Fitting a helical minibinder to ribosomal protein uS8c

How do you cover a surface that is both greasy and positively charged? This site on uS8c, a protein of the chloroplast's small ribosomal subunit, mixes aromatic and aliphatic side chains with arginines and lysine. A binder has to bury the hydrophobic groups without stranding the charges. Ours is a 77-residue minibinder that presents its second and third helices to the site.

The target sequence: MGKDTIADIITCIRNADMNRKGTVRIVSTNITENIVKILLREGFIENARKHQERNKYFLVLTLRHRRNKKGPYLNTFHLKRVSRPGLRIYSNYQRIPRILGGMGIAILSTSRGIMTDREARLEGIGGEILCYIW

The starting binder: GAEELFEKMKENARKEFRYLRENGASAREALTLAINMRVEALEAVAELSKYVDEKYLEKLFDDVFDVIDEEFKKFLQ

Structure prediction before any mutation:
Amino acid sequence: MGKDTIADIITCIRNADMNRKGTVRIVSTNITENIVKILLREGFIENARKHQERNKYFLVLTLRHRRNKKGPYLNTFHLKRVSRPGLRIYSNYQRIPRILGGMGIAILSTSRGIMTDREARLEGIGGEILCYIW
Amino acid sequence: GAEELFEKMKENARKEFRYLRENGASAREALTLAINMRVEALEAVAELSKYVDEKYLEKLFDDVFDVIDEEFKKFLQ
């Protein structure tokens, strides 16, 4: 059973958009919790709560929406997977792609944990580039 | 070779960003293009590094990123 946590998050967000939902429910893992914490801290989502159902933990994310339009509530950020099982992509801190104008971030898996490109630069460490969020 | 690929990537970036400007695209649409092209360049480096020295690729790769960043900045002006 292969696991691609980033792909799962993207799929869940897309399904919520397609079903006109303002919330996303994701299985809670160490990786998903850290990514969601970054999403919340950086302002990409409105809220996140950890919820237990039976013997499993889930994260419930509240997505931002465009209230002044007659469409469904839609997520206002994008997430693109970079590194994947078939092609791992690593970078040292000096070569982490800059996100112009501070309009987005890169999330890295480093020896000191999952962090943003800014945090990795400040610590002077590189890692695997998991995804871009903008 | 690798040089031709990265030159093509730079040329394509200039064309795609010009198209967006001419059609009144938003800064967010331009950002999406910039990120997608950066990912394509990163994937190319990762694949080529199996066959070609990574230090050599770094120069070509940096040039592509510089072009992408330069083109994106035009949407901020």

All structures and binding outcomes here are computed, and none is measured. Each round edits the parent, meaning the best design so far, and is judged against it.

Round 1. Arginine 38 to asparagine and glutamate 43 to methionine in helix 2, with glutamate 58 to arginine in helix 3, are predicted to impair binding severely. No reliable pose emerges. Possible causes include losing Glu43's salt bridge to target Arg84 and placing a positive charge beside target Arg95, but the edits cannot be separated.

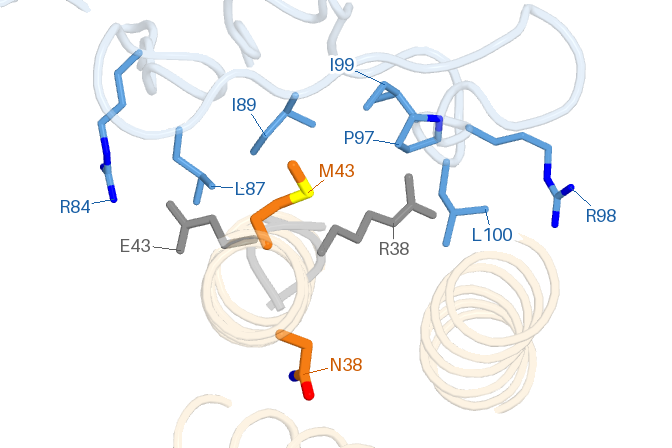
Glutamate 43 to methionine and arginine 38 to asparagine, overlaid on the parent's pose near target Arg84, Leu87 and Pro97 to Leu100, with old side chains gray, new ones orange and target residues blue. In every panel, a dashed line is a polar contact in that particular model; the text counts only contacts that most of the models share.

Round 2. Aspartate 62 to glutamate, in helix 3, is predicted to be neutral. The longer acid keeps the salt bridge to target Arg95, although binder Phe61 loses contact with that arginine. The parent stays.

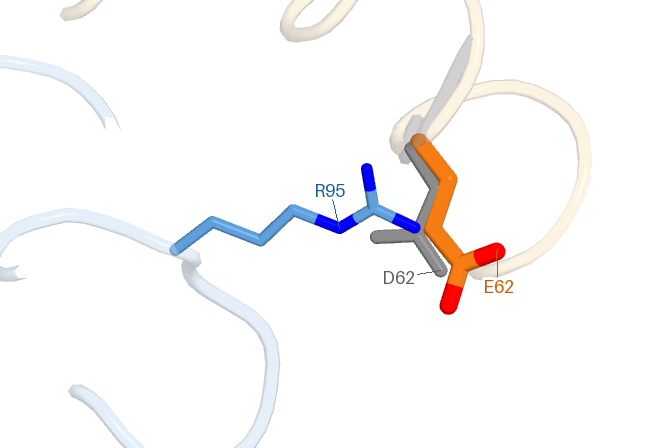
Aspartate 62 to glutamate beside target Arg95.

Round 3. With alanine 27 to lysine, glutamate 54 to arginine and aspartate 69 to glutamate, the design outperforms in silico and becomes the parent. Lys27 and Arg54, at positions previously without steady contacts, only graze target Met103 and Tyr90, respectively. Glu69 rests on target Leu100 as the aspartate did, and binder Phe65 joins it. These small shifts do not clearly explain the gain.

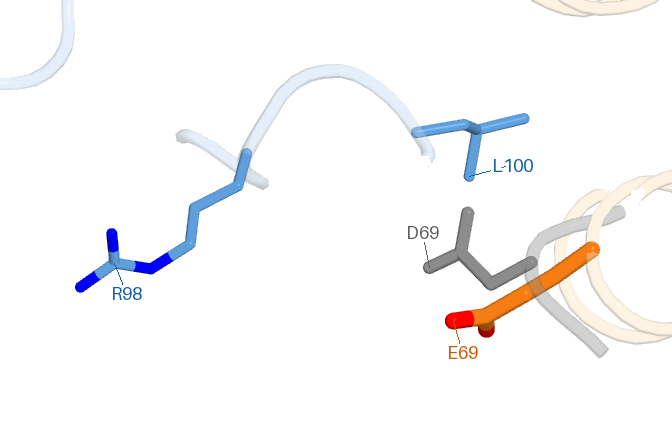
Aspartate 69 to glutamate near target Arg98 and Leu100.

Round 4. Asparagine 36 to leucine and aspartate 62 to phenylalanine are predicted to be harmful, and both are dropped. Leu36 still lies against target Lys80, while Phe62 trades the salt bridge with target Arg95 for packing on Pro97. The lost charge pair is a plausible cost.

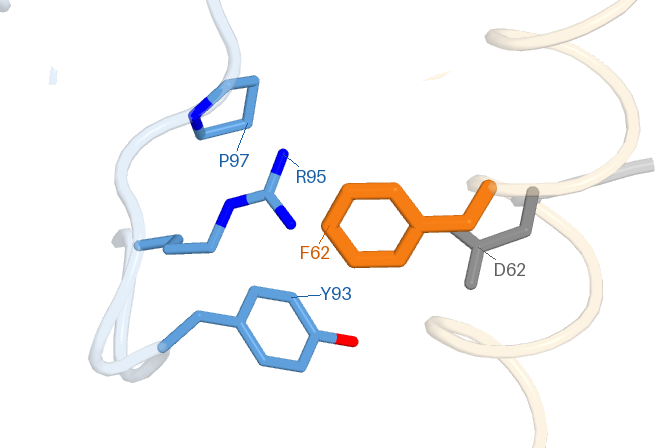
Aspartate 62 to phenylalanine near target Tyr93, Arg95 and Pro97.

Round 5. After arginine 38 to glutamine, the modelled interaction gets far weaker. In this parent, Arg38 lies against target Pro97 and Tyr132 and hydrogen-bonds to the tyrosine. The variant has no trustworthy pose, so we cannot see what glutamine does instead.

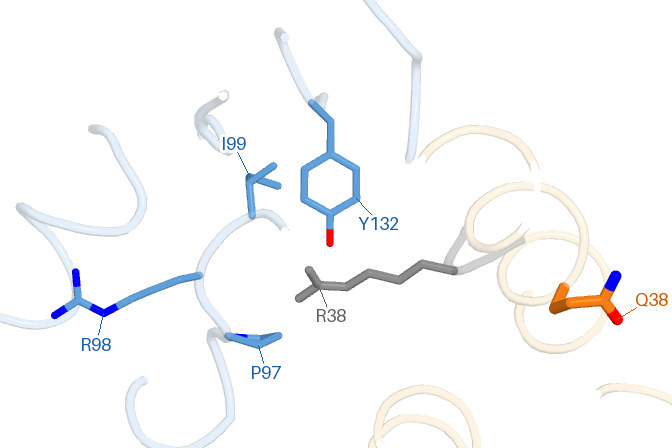
Arginine 38 to glutamine, overlaid on the parent's pose near target Pro97, Arg98, Ile99 and Tyr132.

Round 6. Arginine 38 to tyrosine with phenylalanine 72 to methionine is predicted to be strongly deleterious. Again the placement is uncertain. A rigid ring may not reproduce Arg38's contacts, and Phe72's packing on target Leu100 is also at stake.

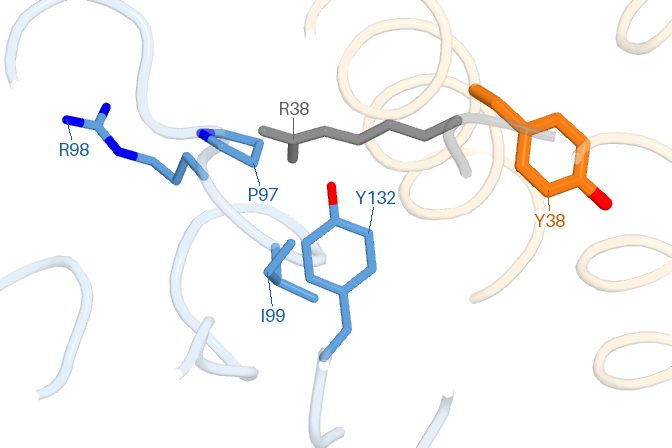
Arginine 38 to tyrosine near target Pro97, Arg98, Ile99 and Tyr132.

Round 7. Leucine 31 to arginine, glutamate 47 to lysine and glutamate 69 to leucine together underperform badly in silico. The binder adopts a different pose. Position 31 leaves its hydrophobic seat on target Met103 and Trp134 to form a salt bridge with target Glu42. Leu69 shifts from target Leu100 to Met103, and Lys47 loses a faint contact with target Leu87. The original seat probably suits a charge poorly.

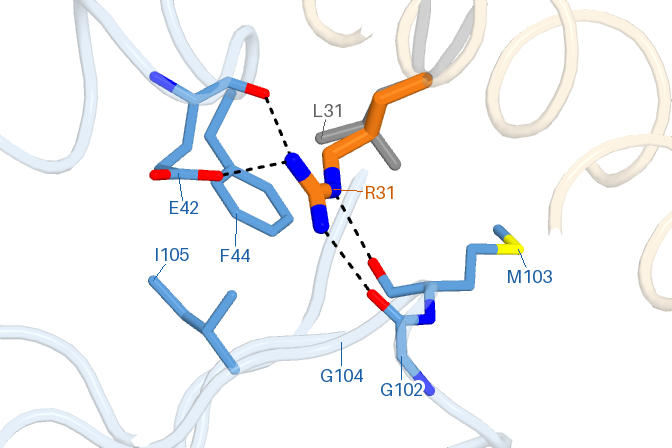
Leucine 31 to arginine, with the old binder overlaid on the new pose, near target Glu42, Phe44, Gly102 and Met103.

Round 8. Arginine 28 to histidine and isoleucine 35 to alanine are predicted to be very harmful, and leave no dependable pose. Arg28 hydrogen-bonds to target His78 and the backbone of Thr76 and Trp134, while Ile35 covers target Tyr132 and Trp134. Shortening both likely strips this aromatic patch of polar anchoring and hydrophobic cover.

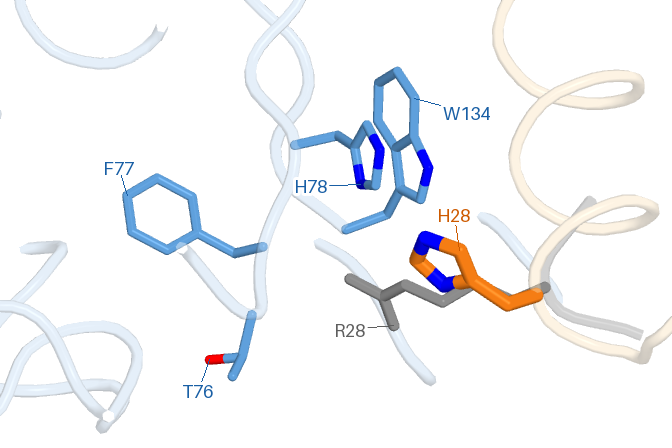
Arginine 28 to histidine near target Thr76, Phe77, His78 and Trp134.

Round 9. Phenylalanine 65 to glutamine, in helix 3, is predicted to improve binding and is carried forward. The ring sat against target Leu100, which glutamine merely brushes. The contacts do not explain why less packing helps, though a smaller, flexible side chain might let the helix settle better.

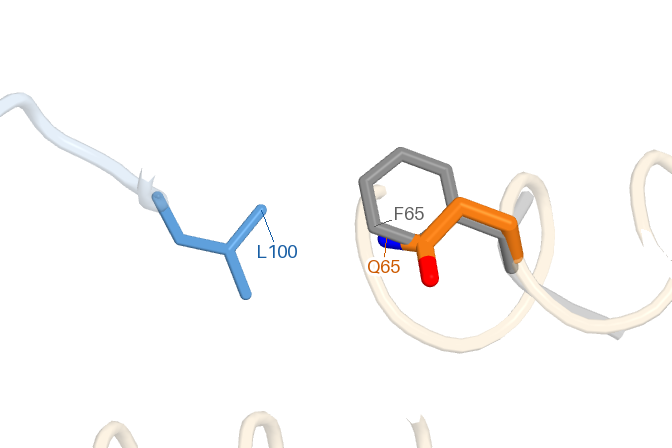
Phenylalanine 65 to glutamine beside target Leu100.

Round 10. Alanine 34 to glycine and arginine 38 to glutamine are predicted to be beneficial, giving a new parent. Gln38 keeps arginine's hydrogen bond to the backbone of target Arg98 and its packing on Tyr132, and adds a hydrogen bond to that tyrosine. Binder Leu42 takes over the contact with target Pro97, and binder Ile68 reaches Leu100. The same glutamine fared poorly in round 5, so its value seems to depend on Gly34, Gln65 or both, perhaps because they leave room for the target's loop.

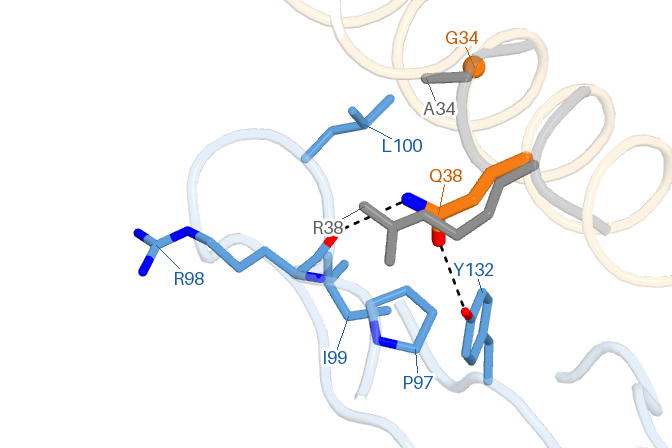
Arginine 38 to glutamine and alanine 34 to glycine near target Pro97 to Leu100 and Tyr132.

Round 11. Glutamate 58 to aspartate is predicted to be harmless, with no gain to carry forward. The shorter acid retains both packing and a salt bridge with target Arg95, and adds a backbone hydrogen bond.

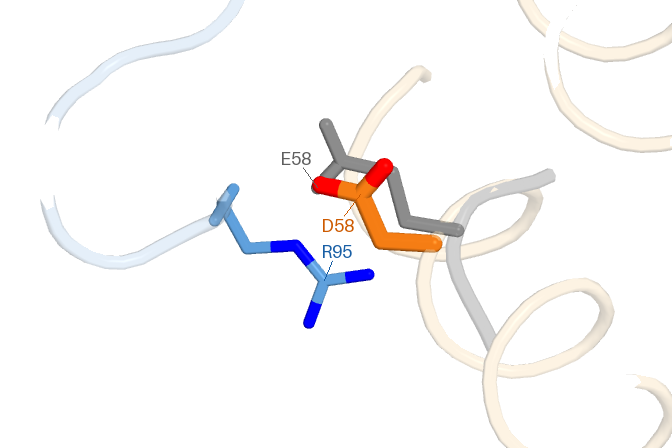
Glutamate 58 to aspartate beside target Arg95.

Round 12. Combining isoleucine 35 to tryptophan, valine 39 to glycine and phenylalanine 72 to tryptophan makes the modelled interaction much weaker. Trp35 extends beyond the target's aromatic pair to Ile99 and Gly104. However, Gly39 gives up valine's packing on target Lys80 and Tyr132, and Trp72 keeps target Met103 but loses Leu100. Bulk in one place apparently cannot repay gaps elsewhere.

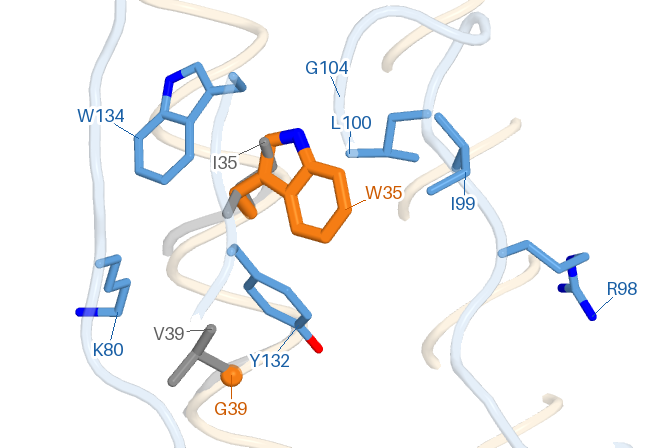
Isoleucine 35 to tryptophan and valine 39 to glycine near target Lys80, Ile99, Gly104, Tyr132 and Trp134.

Round 13. Asparagine 36 to aspartate with glutamate 43 to tyrosine is predicted to be neutral, so the parent stands. Asp36 turns a hydrogen bond with target Lys80 into a salt bridge. Tyr43 surrenders the bridge to target Arg84, but spreads over Val82, Arg84, Leu87 and Ile89 and hydrogen-bonds to Val82's backbone. Gains and losses may cancel.

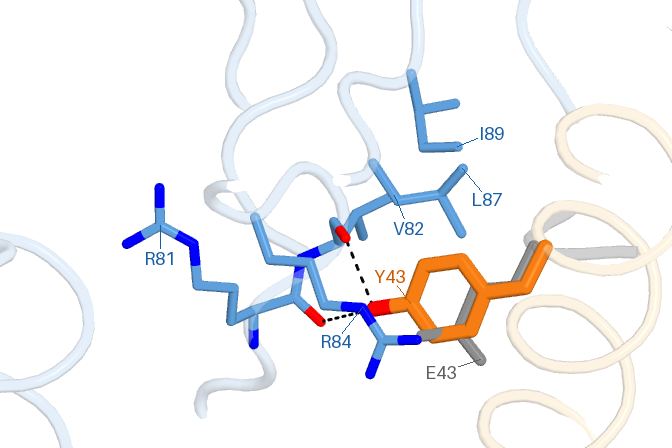
Glutamate 43 to tyrosine near target Val82, Arg84, Leu87 and Ile89.

Round 14. Glutamate 58 to glutamine underperforms in silico. The amide still lies against target Arg95 but cannot form the salt bridge, and new contacts from binder Gln65, Asp66 and Glu69 to target Arg98 do not compensate. Since aspartate is tolerated here, charge appears to matter more than length.

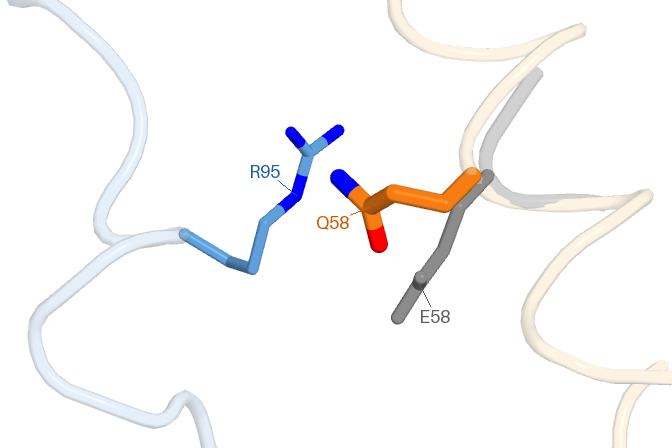
Glutamate 58 to glutamine beside target Arg95.

Round 15. Glutamate 43 to tyrosine, now with aspartate 62 to glutamate, is predicted to impair binding. Tyr43 again exchanges the bridge to target Arg84 for broad packing and hydrogen bonds to the backbone, while Glu62 stays paired with target Arg95. Glu62 was neutral in an earlier parent, which hints that the tyrosine carries a cost that Asp36 offset in round 13.

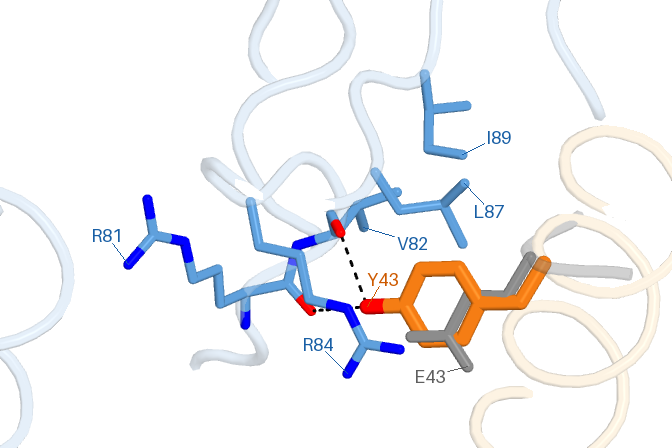
Glutamate 43 to tyrosine near target Arg81, Val82, Arg84, Leu87 and Ile89.

Round 16. Glutamine 38 to arginine, glutamine 65 to phenylalanine and glutamate 69 to aspartate are predicted to be highly deleterious. All three restore starting residues, but Gly34 remains. Arg38 now leans on target Leu100 without glutamine's hydrogen bonds, Phe65 finds no steady partner, and Asp69 makes only glancing contact. Binder Leu42 also leaves target Pro97. These positions seem to depend on their neighbours.

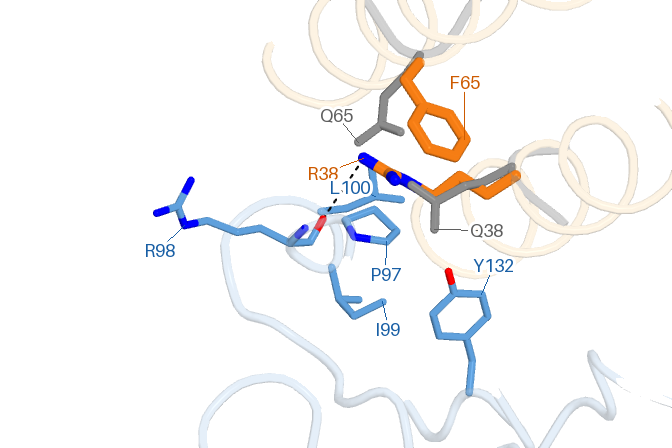
Glutamine 38 to arginine and glutamine 65 to phenylalanine near target Pro97 to Leu100 and Tyr132.

Round 17. With threonine 32 to valine and alanine 46 to valine, the design underperforms by a wide margin in silico. Val32 matches threonine's shape but lacks the hydroxyl that hydrogen-bonds to target Trp134, and binder Arg28 loses its bond to that residue's backbone. Val46 adds target Ile89 to alanine's contact with Leu87. Either lost polar anchoring or extra bulk could be responsible.

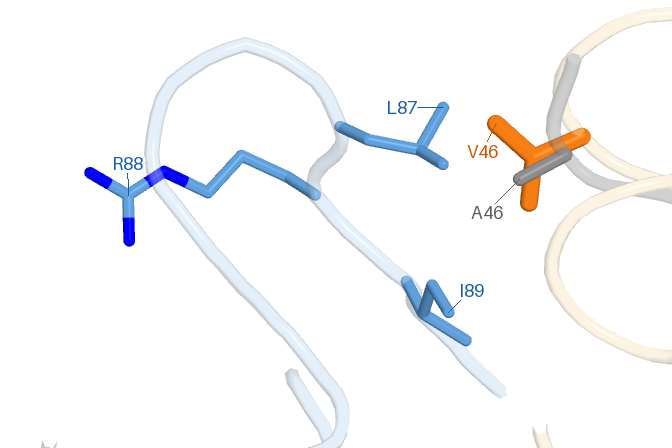
Alanine 46 to valine near target Leu87, Arg88 and Ile89.

Round 18. Glycine 34 to glutamate and phenylalanine 61 to valine are predicted to be harmful. Glu34 gains a hydrogen bond to the backbone of target Leu100, but binder Gln38 loses its bonds to target Arg98 and Tyr132. Position 61 has only marginal contact either way. The larger residue at 34 may disturb glutamine's fit.

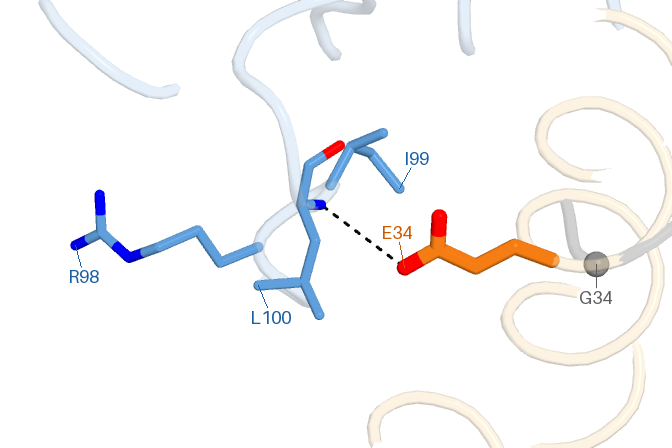
Glycine 34 to glutamate near target Arg98, Ile99 and Leu100.

The best design comes from round 10. It carries Lys27, Gly34, Gln38, Arg54, Gln65 and Glu69, far outperforms the starting binder in silico, and has a confidently predicted interface.

The final sequence: GAEELFEKMKENARKEFRYLRENGASKREALTLGINMQVEALEAVAELSKYVDRKYLEKLFDDVQDVIEEEFKKFLQ

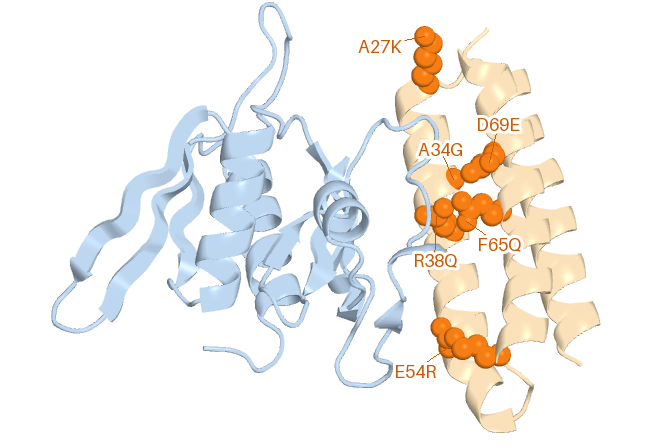
The final complex, with the target pale blue, the binder pale orange and side chains that differ from the start as orange spheres.

What does this target want? The predictions favor a hydrophobic centre of binder Leu31, Ile35 and Val39 across target Met103, Trp134 and Tyr132, secured by hydrogen bonds from Arg28 and Thr32. Binder Leu42 and Ala46 cover target Ile89, Pro97 and Leu87, while Ile68 and Phe72 meet Leu100. Much of this evidence comes from combined edits, so individual contributions remain uncertain.

Beside the target's loop from Pro97 to Leu100, they favor binder Gln38 in the company of Gly34 and Gln65. Around the rim, they favor acids of either length at binder positions 58 and 62 for target Arg95, glutamate at 43 for Arg84, and a polar partner at 36 for Lys80. They argue against putting a charge into the hydrophobic centre, hollowing it out, or giving up salt bridges and hydrogen bonds merely to gain more packing.